The target was a YybH family protein from Caulobacteraceae.

Target sequence: MNRIEMKEFADSWISGWNNHDLDSILAHYEEDIVLYSPMIVPVTGEAKSSVTGRVALRAYWKQALKLAPDLQFDLQSVLLGNDALTILYRNQVGRAASETFVFTEKNLVALSVATYATPQSIEDRRLTAVECQ

Starting nanobody, numbered sequentially along the chain: QVQLQESGGGLEQPGGSLRLSCATSGVFALMDAIGWYRQAPGKQRELVATFIFGVIRKYADFVEGRFTISRDNAKNTVYLQMNGLRPEDTAVYYCHAKIDDVLEGKEYNYWGQGTQVTVSS

In silico complex, binder last:
């Protein structure tokens, strides 16, 4: 997948989510896709934090949109790899998130990992340069 | 620190409606949970409805579709629309916010002072 195709994928993925168009999103995915996300447990009520297969993924996403009908993503940046990319975005409450995609030779997503920002401590931002003196 | 202020409680008849409001000093982007608990006299505080990670709505089973949680992101305000009120809904209703500081391994829970809801028997 070249850089133009990766940019087009990112724009399509964001647009698909903002239109709540699961068919357009799923068109990018392999039949045996695996998604890891911390949202899977609260959405499904199951202990497993991964979803395997397009059928199960569609069901998970349909439930997620039911529980979050105001879902809206604001694209922040795209980070490029060789056969992978990461989309950095903010959701409808301003929470920073990332999703990393690994593509097959058919340019379809085989693996996806979602992660979400956590609050940062002010004390953790202040590194002490003790050894510099 | 997150400050939470509830309003909208009162006295209602069975089948009536109330809308609770919770004004927050924090932004929803930082909250791992924001929503409503209740406590009846002599009972433990129990979840009513919450947003998980600020976005996923979750309801206690006893709500049975009668209550709806919503939010106004611009006002940092969470609402609980309570319909079909029953005498067993009589309780103090508390706004609750949770922040999970993973880097420090600490969970912070913030509570409002509560608003009384009374449903006549």
């Amino acid at each position: 997948m070249n850089r133009i195709e990766m940019k087009e994928f990112a724009d399509s993925w964001i647009s698909g989510w903002n239109n709540h168009d699961l068919d357009s999103i799923l068109a990018h995915y392999e039949e045996d896709i695996v998604l890891y996300s911390p949202m899977i447990v609260p959405v499904t009520g199951e202990a497993k934090s991964s979803v395997t297969g397009r059928v199960a993924l569609r069901a998970y996403w349909k439930q997620a949109l039911k529980l979050a009908p105001d879902l809206q993503f604001d694209l922040q940046s795209v980070l490029l790899g060789n056969d992978a990319l990461t989309i950095l975005y903010r959701n409808q409450v301003g929470r920073a998130a990332s999703e990393t995609f690994v593509f097959t030779e058919k340019n379809l997503v085989a693996l996806s990992v979602a992660t979400y920002a956590t609050p940062q401590s002010i004390e953790d931002r202040r590194l002490t340069a003790v050894e510099c003196q | 620190q997150v400050q939470l202020q509830e309003s909208g409680g009162g006295l209602e008849q069975p089948g009536g409606s109330l809308r609770l409001s919770c004004a927050t000093s924090g932004v929803f982007a930082l909250m791992d949970a924001i929503g409503w608990y209740r406590q009846a006299p002599g009972k433990q505080r129990e979840l009513v409805a919450t947003f998980i990670f600020g976005v996923i709505r979750k309801y206690a089973d006893f709500v049975e579709g009668r209550f709806t949680i919503s939010r106004d992101n611009a006002k940092n305000t969470v609402y609980l629309q309570m319909n079909g009120l029953r005498p067993e809904d009589t309780a103090v209703y508390y706004c609750h916010a949770k922040i999970d500081d993973v880097l420090e391994g600490k969970e912070y829970n913030y509570w409002g002072q509560g608003t009384q809801v009374t449903v006549s028997s």

Every structure and effect on binding described here was computed, not measured.

The first variant carried Phe53Pro/Val55Ile in CDR2. The binder's Phe53 had rested on the target's Met39 and Pro42, and Val55 on its Gln92 and Val93. Predicted binding was far looser than for the parent sequence, here the starting design. No reliable pose emerged. Proline may have distorted the loop while removing a broad nonpolar surface.

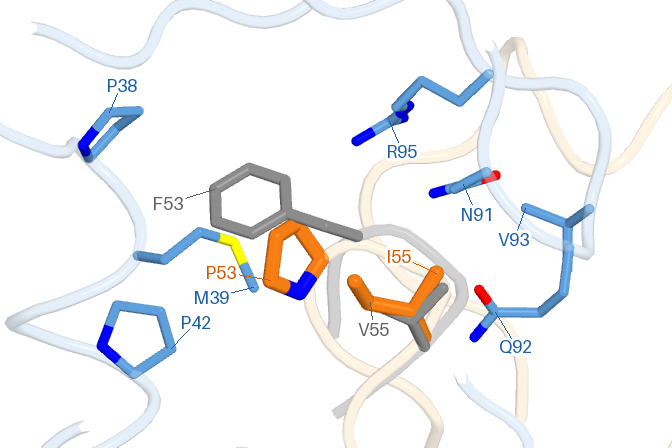
Phe53Pro/Val55Ile near target Met39, Pro42, Gln92 and Val93, with old side chains gray, new ones orange and target residues blue. These views use one predicted model apiece and draw its polar contacts as dashes; only those that persist from model to model count as bonds in the text.

Phe28Leu/Phe53Asn replaced the CDR1 ring lying against target Val93 and the CDR2 ring against Met39 and Pro42. This binder greatly underperformed the parent sequence in the predictions. It could not be placed with confidence, perhaps because small, polar asparagine was a poor match for methionine and proline.

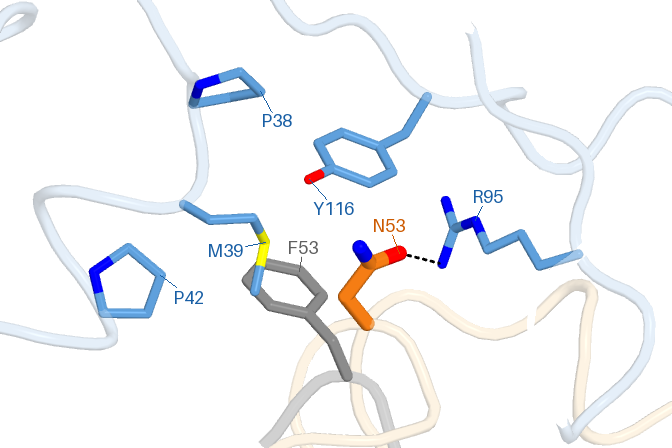
Phe53Asn near target Met39 and Pro42.

Val55Leu/Ile99Phe altered CDR2 where it met target Gln92 and Val93, and CDR3 where it met Pro119. The target was expected to find this a much looser partner. The binding position was again uncertain. Both side chains grew, so either might have crowded its surroundings.

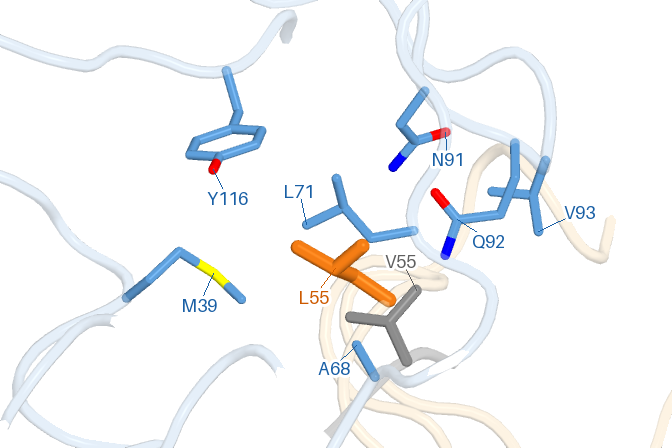
Val55Leu near target Leu71, Gln92 and Val93.

Asp32Tyr/Asp100Gln removed a CDR1 salt bridge to target Arg95 and replaced a CDR3 residue engaged in a backbone hydrogen bond with Thr118. The pair seemed to hurt predicted binding. Tyr32 found no lasting partner, and Gln100 only grazed Pro119. The binder's Arg57 also lost a hydrogen bond to Leu67, and its Val102 left Thr118. Giving up the charge pair was a plausible part of the cost.

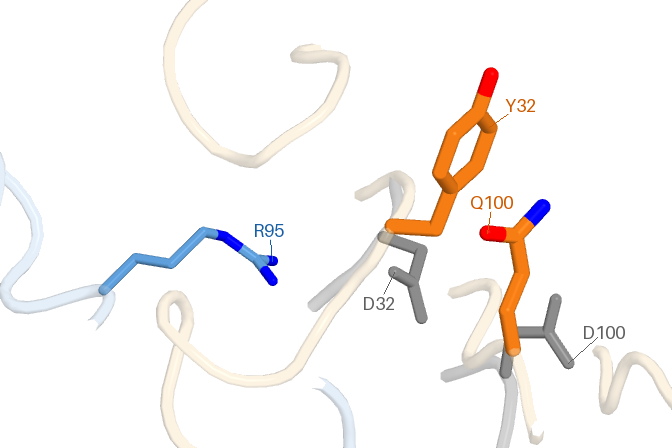
Asp32Tyr/Asp100Gln with target Arg95.

In Met31Ile/Val55Ile, the replaced CDR1 methionine had made a backbone hydrogen bond with target Arg95, while the valine had touched Gln92 and Val93. Computed binding was on par with the parent sequence, which was retained. Ile31 preserved the bond, as a main-chain interaction can survive a side-chain swap. Ile55 additionally reached Met39, with no evident net gain. Its tolerance here pointed to Pro53 as the trouble in the first variant.

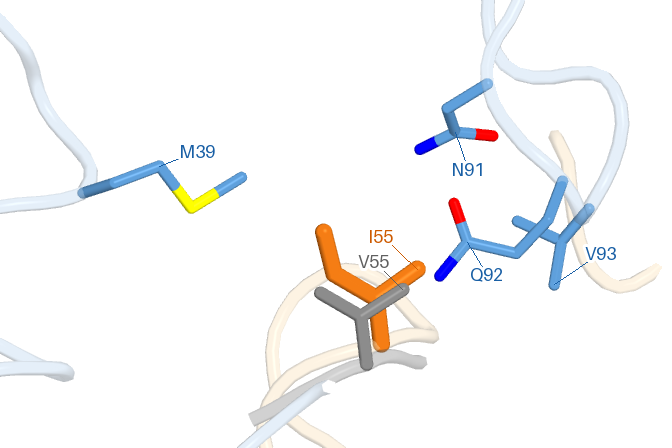
Val55Ile near target Met39, Gln92 and Val93.

Phe28Leu/Gly54Asn changed the ring on target Val93 and a CDR2 glycine that just brushed the same residue. The modelled binder fell far short of the parent sequence. It had no dependable pose. Leucine offered less surface than phenylalanine, and asparagine may have been too large for a spot occupied by glycine.

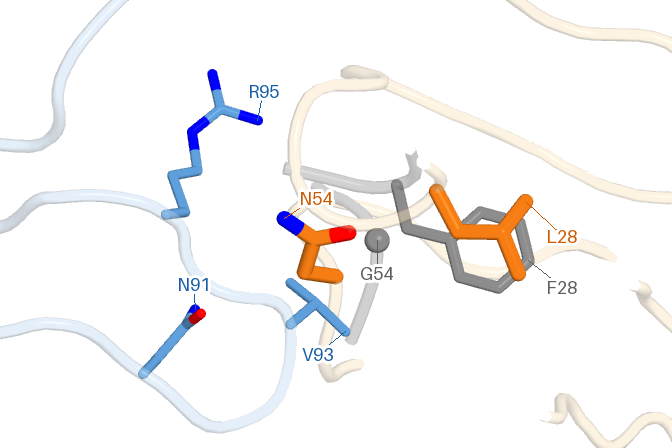
Phe28Leu/Gly54Asn laid onto the parent's pose, near target Val93 and Arg95.

Leu30Phe/Ile56Phe introduced rings into CDR1 and CDR2. Leu30 had scarcely reached target Pro119, whereas Ile56 had sat against Val43 and Leu67. The predictions gave the target a much tighter partner, and this became the parent sequence. Phe30 now lay on Pro119, and Phe56 spread across Met39, Val43, Ala64, Leu67 and Ala68. The larger ring probably filled this hydrophobic, largely helical patch more completely, though the credit could not be divided between the substitutions.

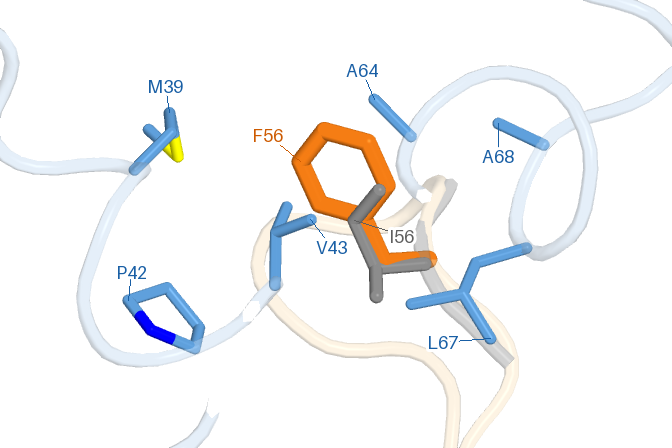
Ile56Phe among target Met39, Val43, Ala64, Leu67 and Ala68.

Asp32Leu/Phe56Lys replaced the aspartate that had paired with target Arg95 and the ring newly seated between Val43 and Leu67. These changes appeared very damaging to predicted binding. No convincing complex formed in the model. Burying lysine's charge among nonpolar groups would be costly, and leucine could not form a salt bridge.

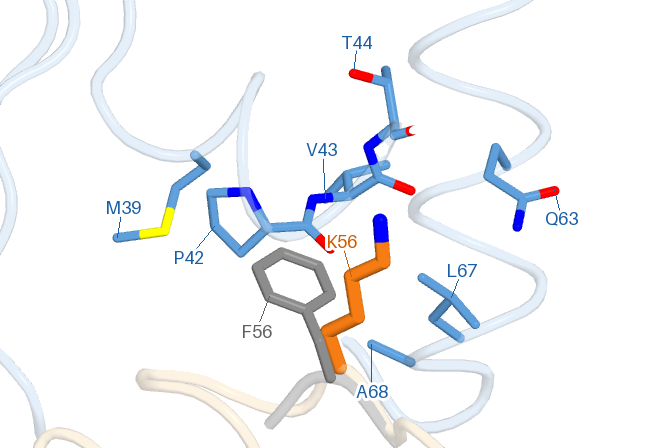
Phe56Lys laid onto the parent's pose, near target Met39, Val43 and Leu67.

Phe28Gln/Val55Ala changed two binder residues touching target Val93, the valine also touching Gln92. Binding was predicted to be far weaker than the parent's. Gln28 lay against Ile122 instead, and Ala55 only skimmed Leu67, Ala68 and Gln92. The binder's Phe30 gained Ala117 and Thr118, but its Ala29 left Gly94 and its framework Arg71 lost a salt bridge to Asp70. Uncovering Val93 likely loosened this part of the interface.

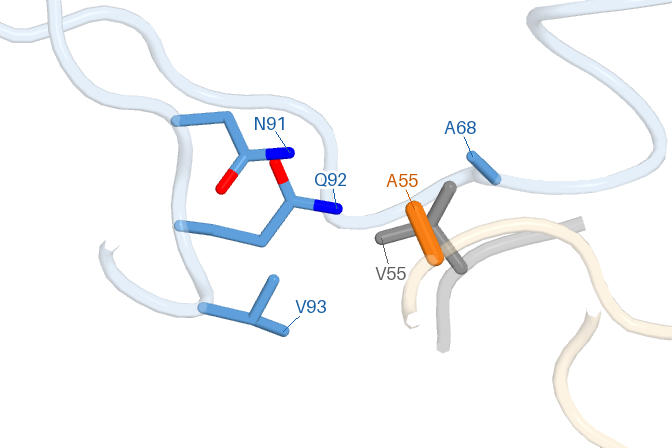
Val55Ala near target Ala68, Gln92 and Val93.

Ala29Trp/Ile52Leu enlarged a CDR1 residue resting on target Gly94 and Arg95 and reshaped a CDR2 residue on Pro42. The resulting binder outperformed the parent sequence in the predictions and replaced it. Trp29 covered Val93, Gly94, Arg95 and Ala117 and formed a backbone hydrogen bond with Arg95, while Leu52 stayed on Pro42. The binder's Met31 lost its own bond to Arg95, and Val102 left Thr118. Glycine leaves a strand's surface open, which may have made room for the broad indole ring, although tryptophan was not tested alone.

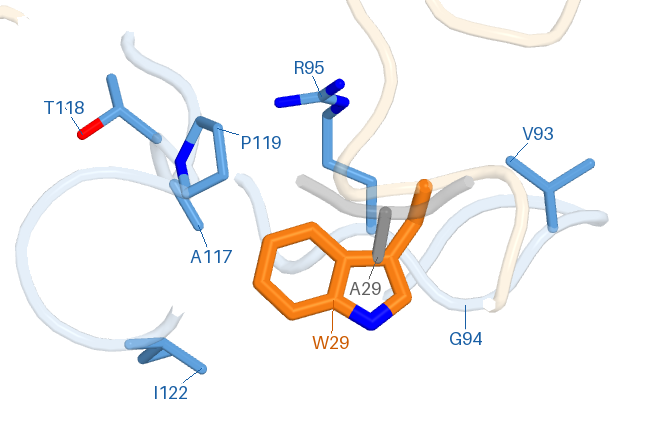
Ala29Trp near target Val93, Gly94, Arg95 and Ala117.

Phe30Leu/Gly54Pro returned the residue on target Pro119 to leucine and stiffened the loop where glycine had brushed Val93. The target was expected to hold this variant less tightly. The binder shifted, with Leu30 against Pro119 and Ile122 and Pro54 against Val93. Extra contacts thus did not ensure a better fit; the lost ring or the constrained backbone may have outweighed them.

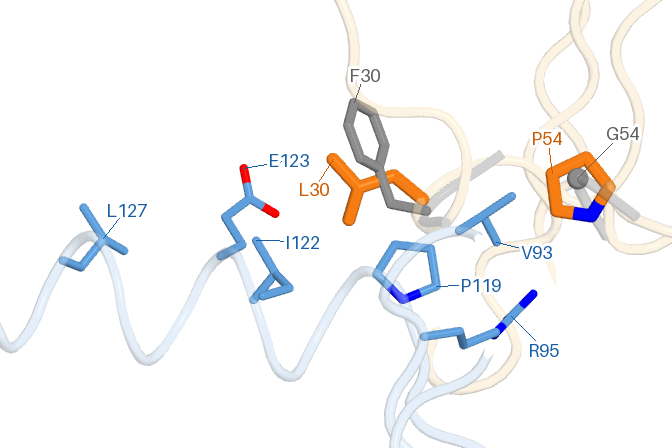
Phe30Leu/Gly54Pro near target Val93, Pro119 and Ile122.

Val27Ile/Gly54Asn combined a change at a CDR1 residue lacking any steady target contact with another replacement of the glycine beside Val93. The combination looked strongly harmful to computed binding. Ile27 reached Arg125 and Asn54 pressed on Val93, but the binder's Trp29 lost its hydrogen bond to Arg95 and Val55 left Gln92. Every replacement of Gly54 had accompanied a decline, suggesting that the loop needed glycine's small size or flexibility.

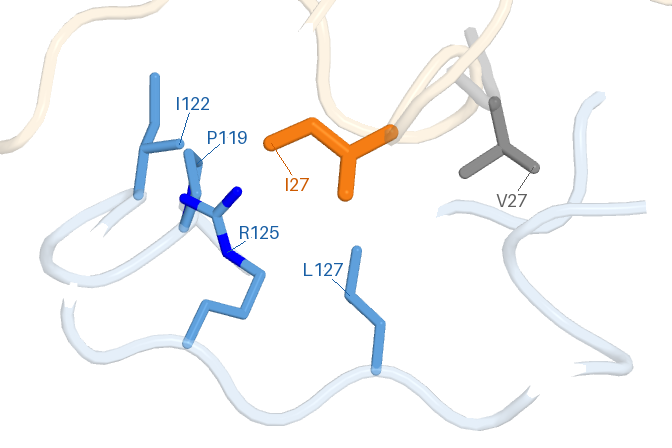
Val27Ile near target Ile122 and Arg125, with the old binder laid onto the new pose.

Phe53Leu/Arg57His changed the ring on target Met39 and Pro42, along with a CDR2 arginine that made a main-chain hydrogen bond with Leu67 and a salt bridge with Asp70. Modelled affinity fell well below that of the parent sequence. Leu53 kept both neighbors, and His57 hydrogen-bonded to the Leu67 backbone and touched Pro69, but the salt bridge vanished. Shorter and mostly uncharged, histidine was probably a poor partner for Asp70, though leucine may also have fitted less well.

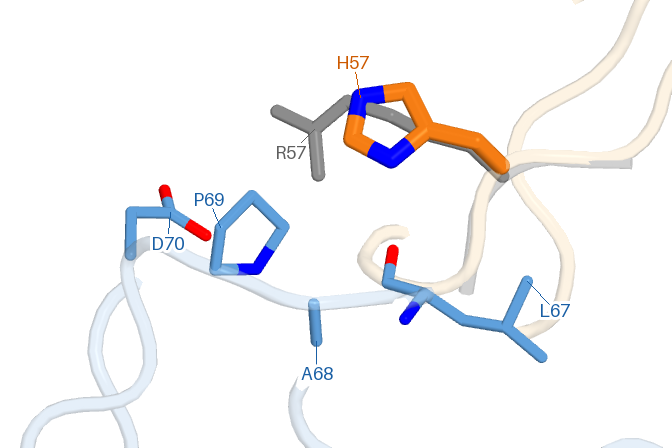
Arg57His near target Leu67, Pro69 and Asp70.

Val27Thr/Val55Leu replaced one valine that had no consistent target partner and another that lay on Gln92 and Val93. This binder performed much like the parent sequence in the predictions and was not carried forward. Thr27 remained unengaged, Leu55 turned to Leu71, and the binder's Val102 regained Thr118. Position 55 apparently accommodated leucine, making Ile99Phe the likelier cause of the earlier Val55Leu/Ile99Phe result.

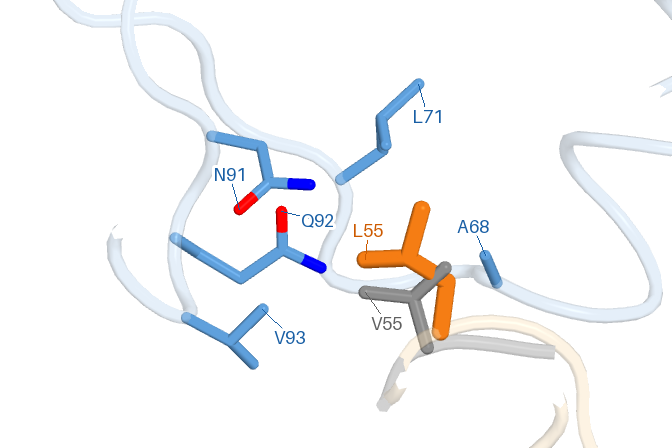
Val55Leu near target Leu71, Gln92 and Val93.

Phe56Val/Asp101Glu shrank the ring in the target's hydrophobic patch around Val43 and Leu67, and lengthened a CDR3 acid lying near the like-charged Asp124. A far looser partnership was predicted. The binder moved, Val56 retained only Leu67, and Glu101 brushed Pro119 and Gln120. The binder's Glu104 gained a salt bridge to Arg125, but its Phe53 left Pro42 and its Lys58 lost a hydrogen bond to that proline's backbone. Valine was probably too small to anchor CDR2.

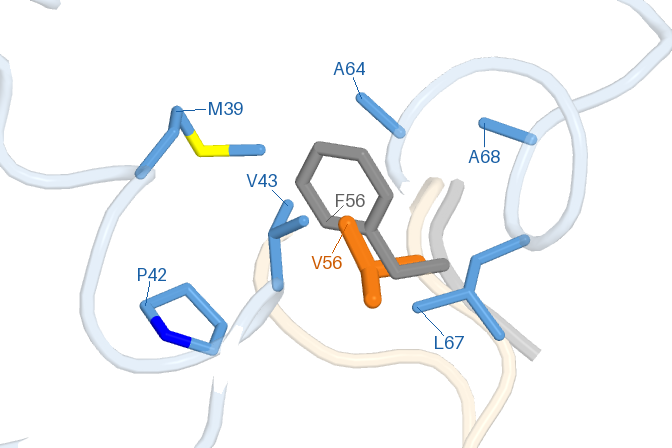
Phe56Val near target Met39, Val43, Ala64 and Leu67.

Met31Glu/Asp100Asn changed binder residues that by now only grazed target Arg95 and Pro119, respectively. The pair seemed to weaken predicted binding. Neither new residue held a steady contact, and the pose changed. In the binder, Phe30 gained Arg95 and Val102 gained Thr118, but Trp29 lost its hydrogen bond, Val55 left Gln92, and Arg71 parted from Asp70. The contacts did not reveal why such peripheral changes spread so far.

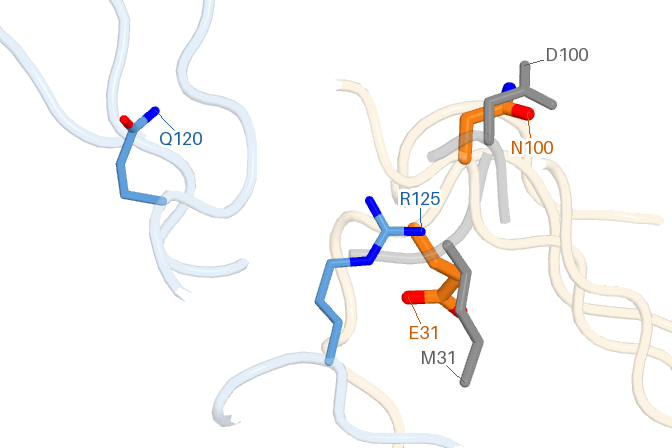
Met31Glu/Asp100Asn with target Gln120 and Arg125.

Leu52Val/Phe56Pro shortened the CDR2 residue on target Pro42 and replaced the ring spanning Met39, Val43 and the surface around Leu67. In the predictions, this binder trailed the parent sequence by a wide margin. Its placement was unresolved. Proline would have left much of the patch uncovered and may also have bent the loop.

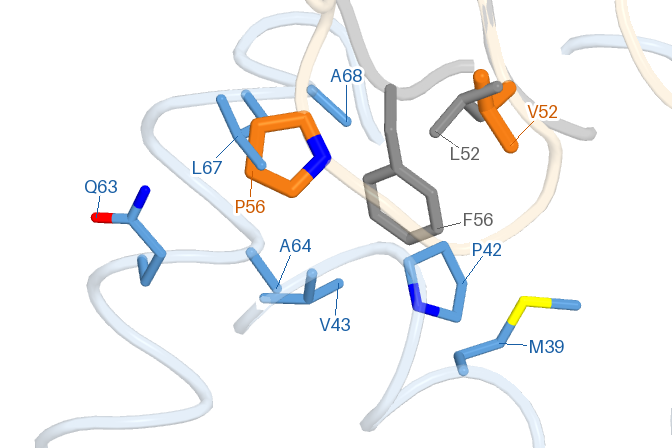
Leu52Val/Phe56Pro laid onto the parent's pose, near target Pro42, Val43 and Leu67.

Phe53Met/Val55Ile revisited the CDR2 residues lying on target Met39 and Pro42 and on Gln92 and Val93. The target was predicted to gain a tighter partner, and both substitutions were kept. Met53 preserved the ring's contacts, Ile55 added Ala68, and the binder's Val102 returned to Thr118. Long, flexible methionine may have followed this surface better than the other residues tried there. Ile55 had appeared in a neutral variant, but in a different parent, so neither substitution could take sole credit.

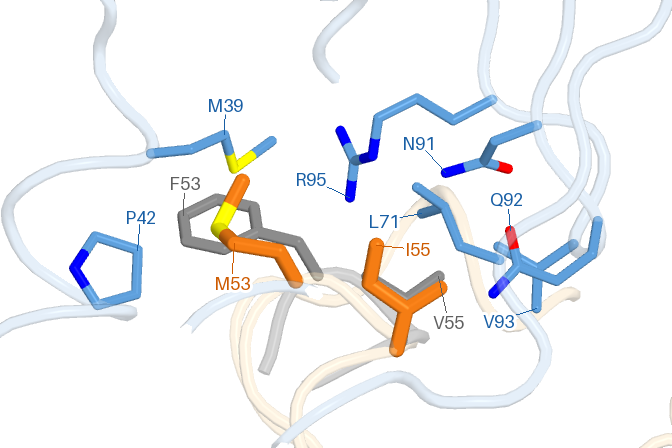
Phe53Met/Val55Ile near target Met39, Pro42, Gln92 and Val93.

That variant was the best overall, combining Ala29Trp/Leu30Phe/Ile52Leu/Phe53Met/Val55Ile/Ile56Phe. Its interface was modelled with confidence, and its predicted binding far exceeded that of the starting design.

Final sequence: QVQLQESGGGLEQPGGSLRLSCATSGVFWFMDAIGWYRQAPGKQRELVATFLMGIFRKYADFVEGRFTISRDNAKNTVYLQMNGLRPEDTAVYYCHAKIDDVLEGKEYNYWGQGTQVTVSS

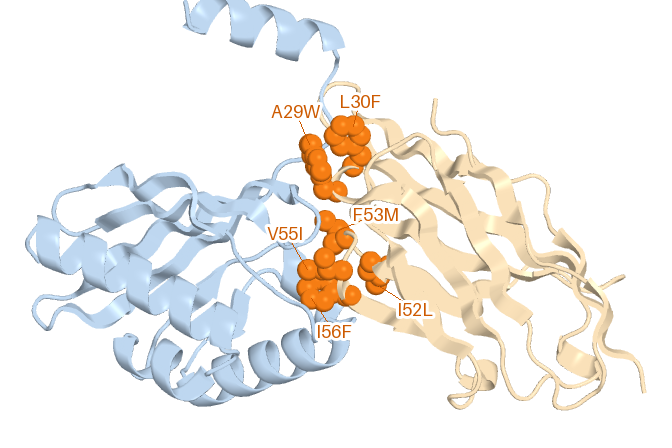
The final complex, with the target pale blue, the binder pale orange and side chains that differ from the start as orange spheres.

For this target, the predictions favored broad nonpolar coverage by CDR1 and CDR2, although substitutions always came in pairs and individual preferences remain inferences. CDR1 did best with large aromatics: Trp29 over the target's Val93, Gly94 and Arg95, and Phe30 on its Pro119. In CDR2, the favored arrangement put Phe56 in the patch formed by the target's Met39, Val43, Ala64, Leu67 and Ala68, with Leu52 on Pro42 and flexible Met53 on Met39 and Pro42. Position 55 accepted valine, isoleucine or leucine. Polar contacts completed the interface: the binder's Arg57 and Arg71 paired with target Asp70, while its Arg57, Lys58 and Asn73 hydrogen-bonded to the target backbone at Leu67, Pro42 and Gln92, respectively.

The predictions also favored keeping the binder's Phe28, Asp32, Gly54, Arg57, Ile99 and Asp100, since every variant that changed one fared worse. They argued against proline at 53, 54 or 56, a small or charged side chain at 56, asparagine at 53, alanine at 55, and gaining peripheral contacts at the expense of those around the target's Pro42, Asp70 and Arg95.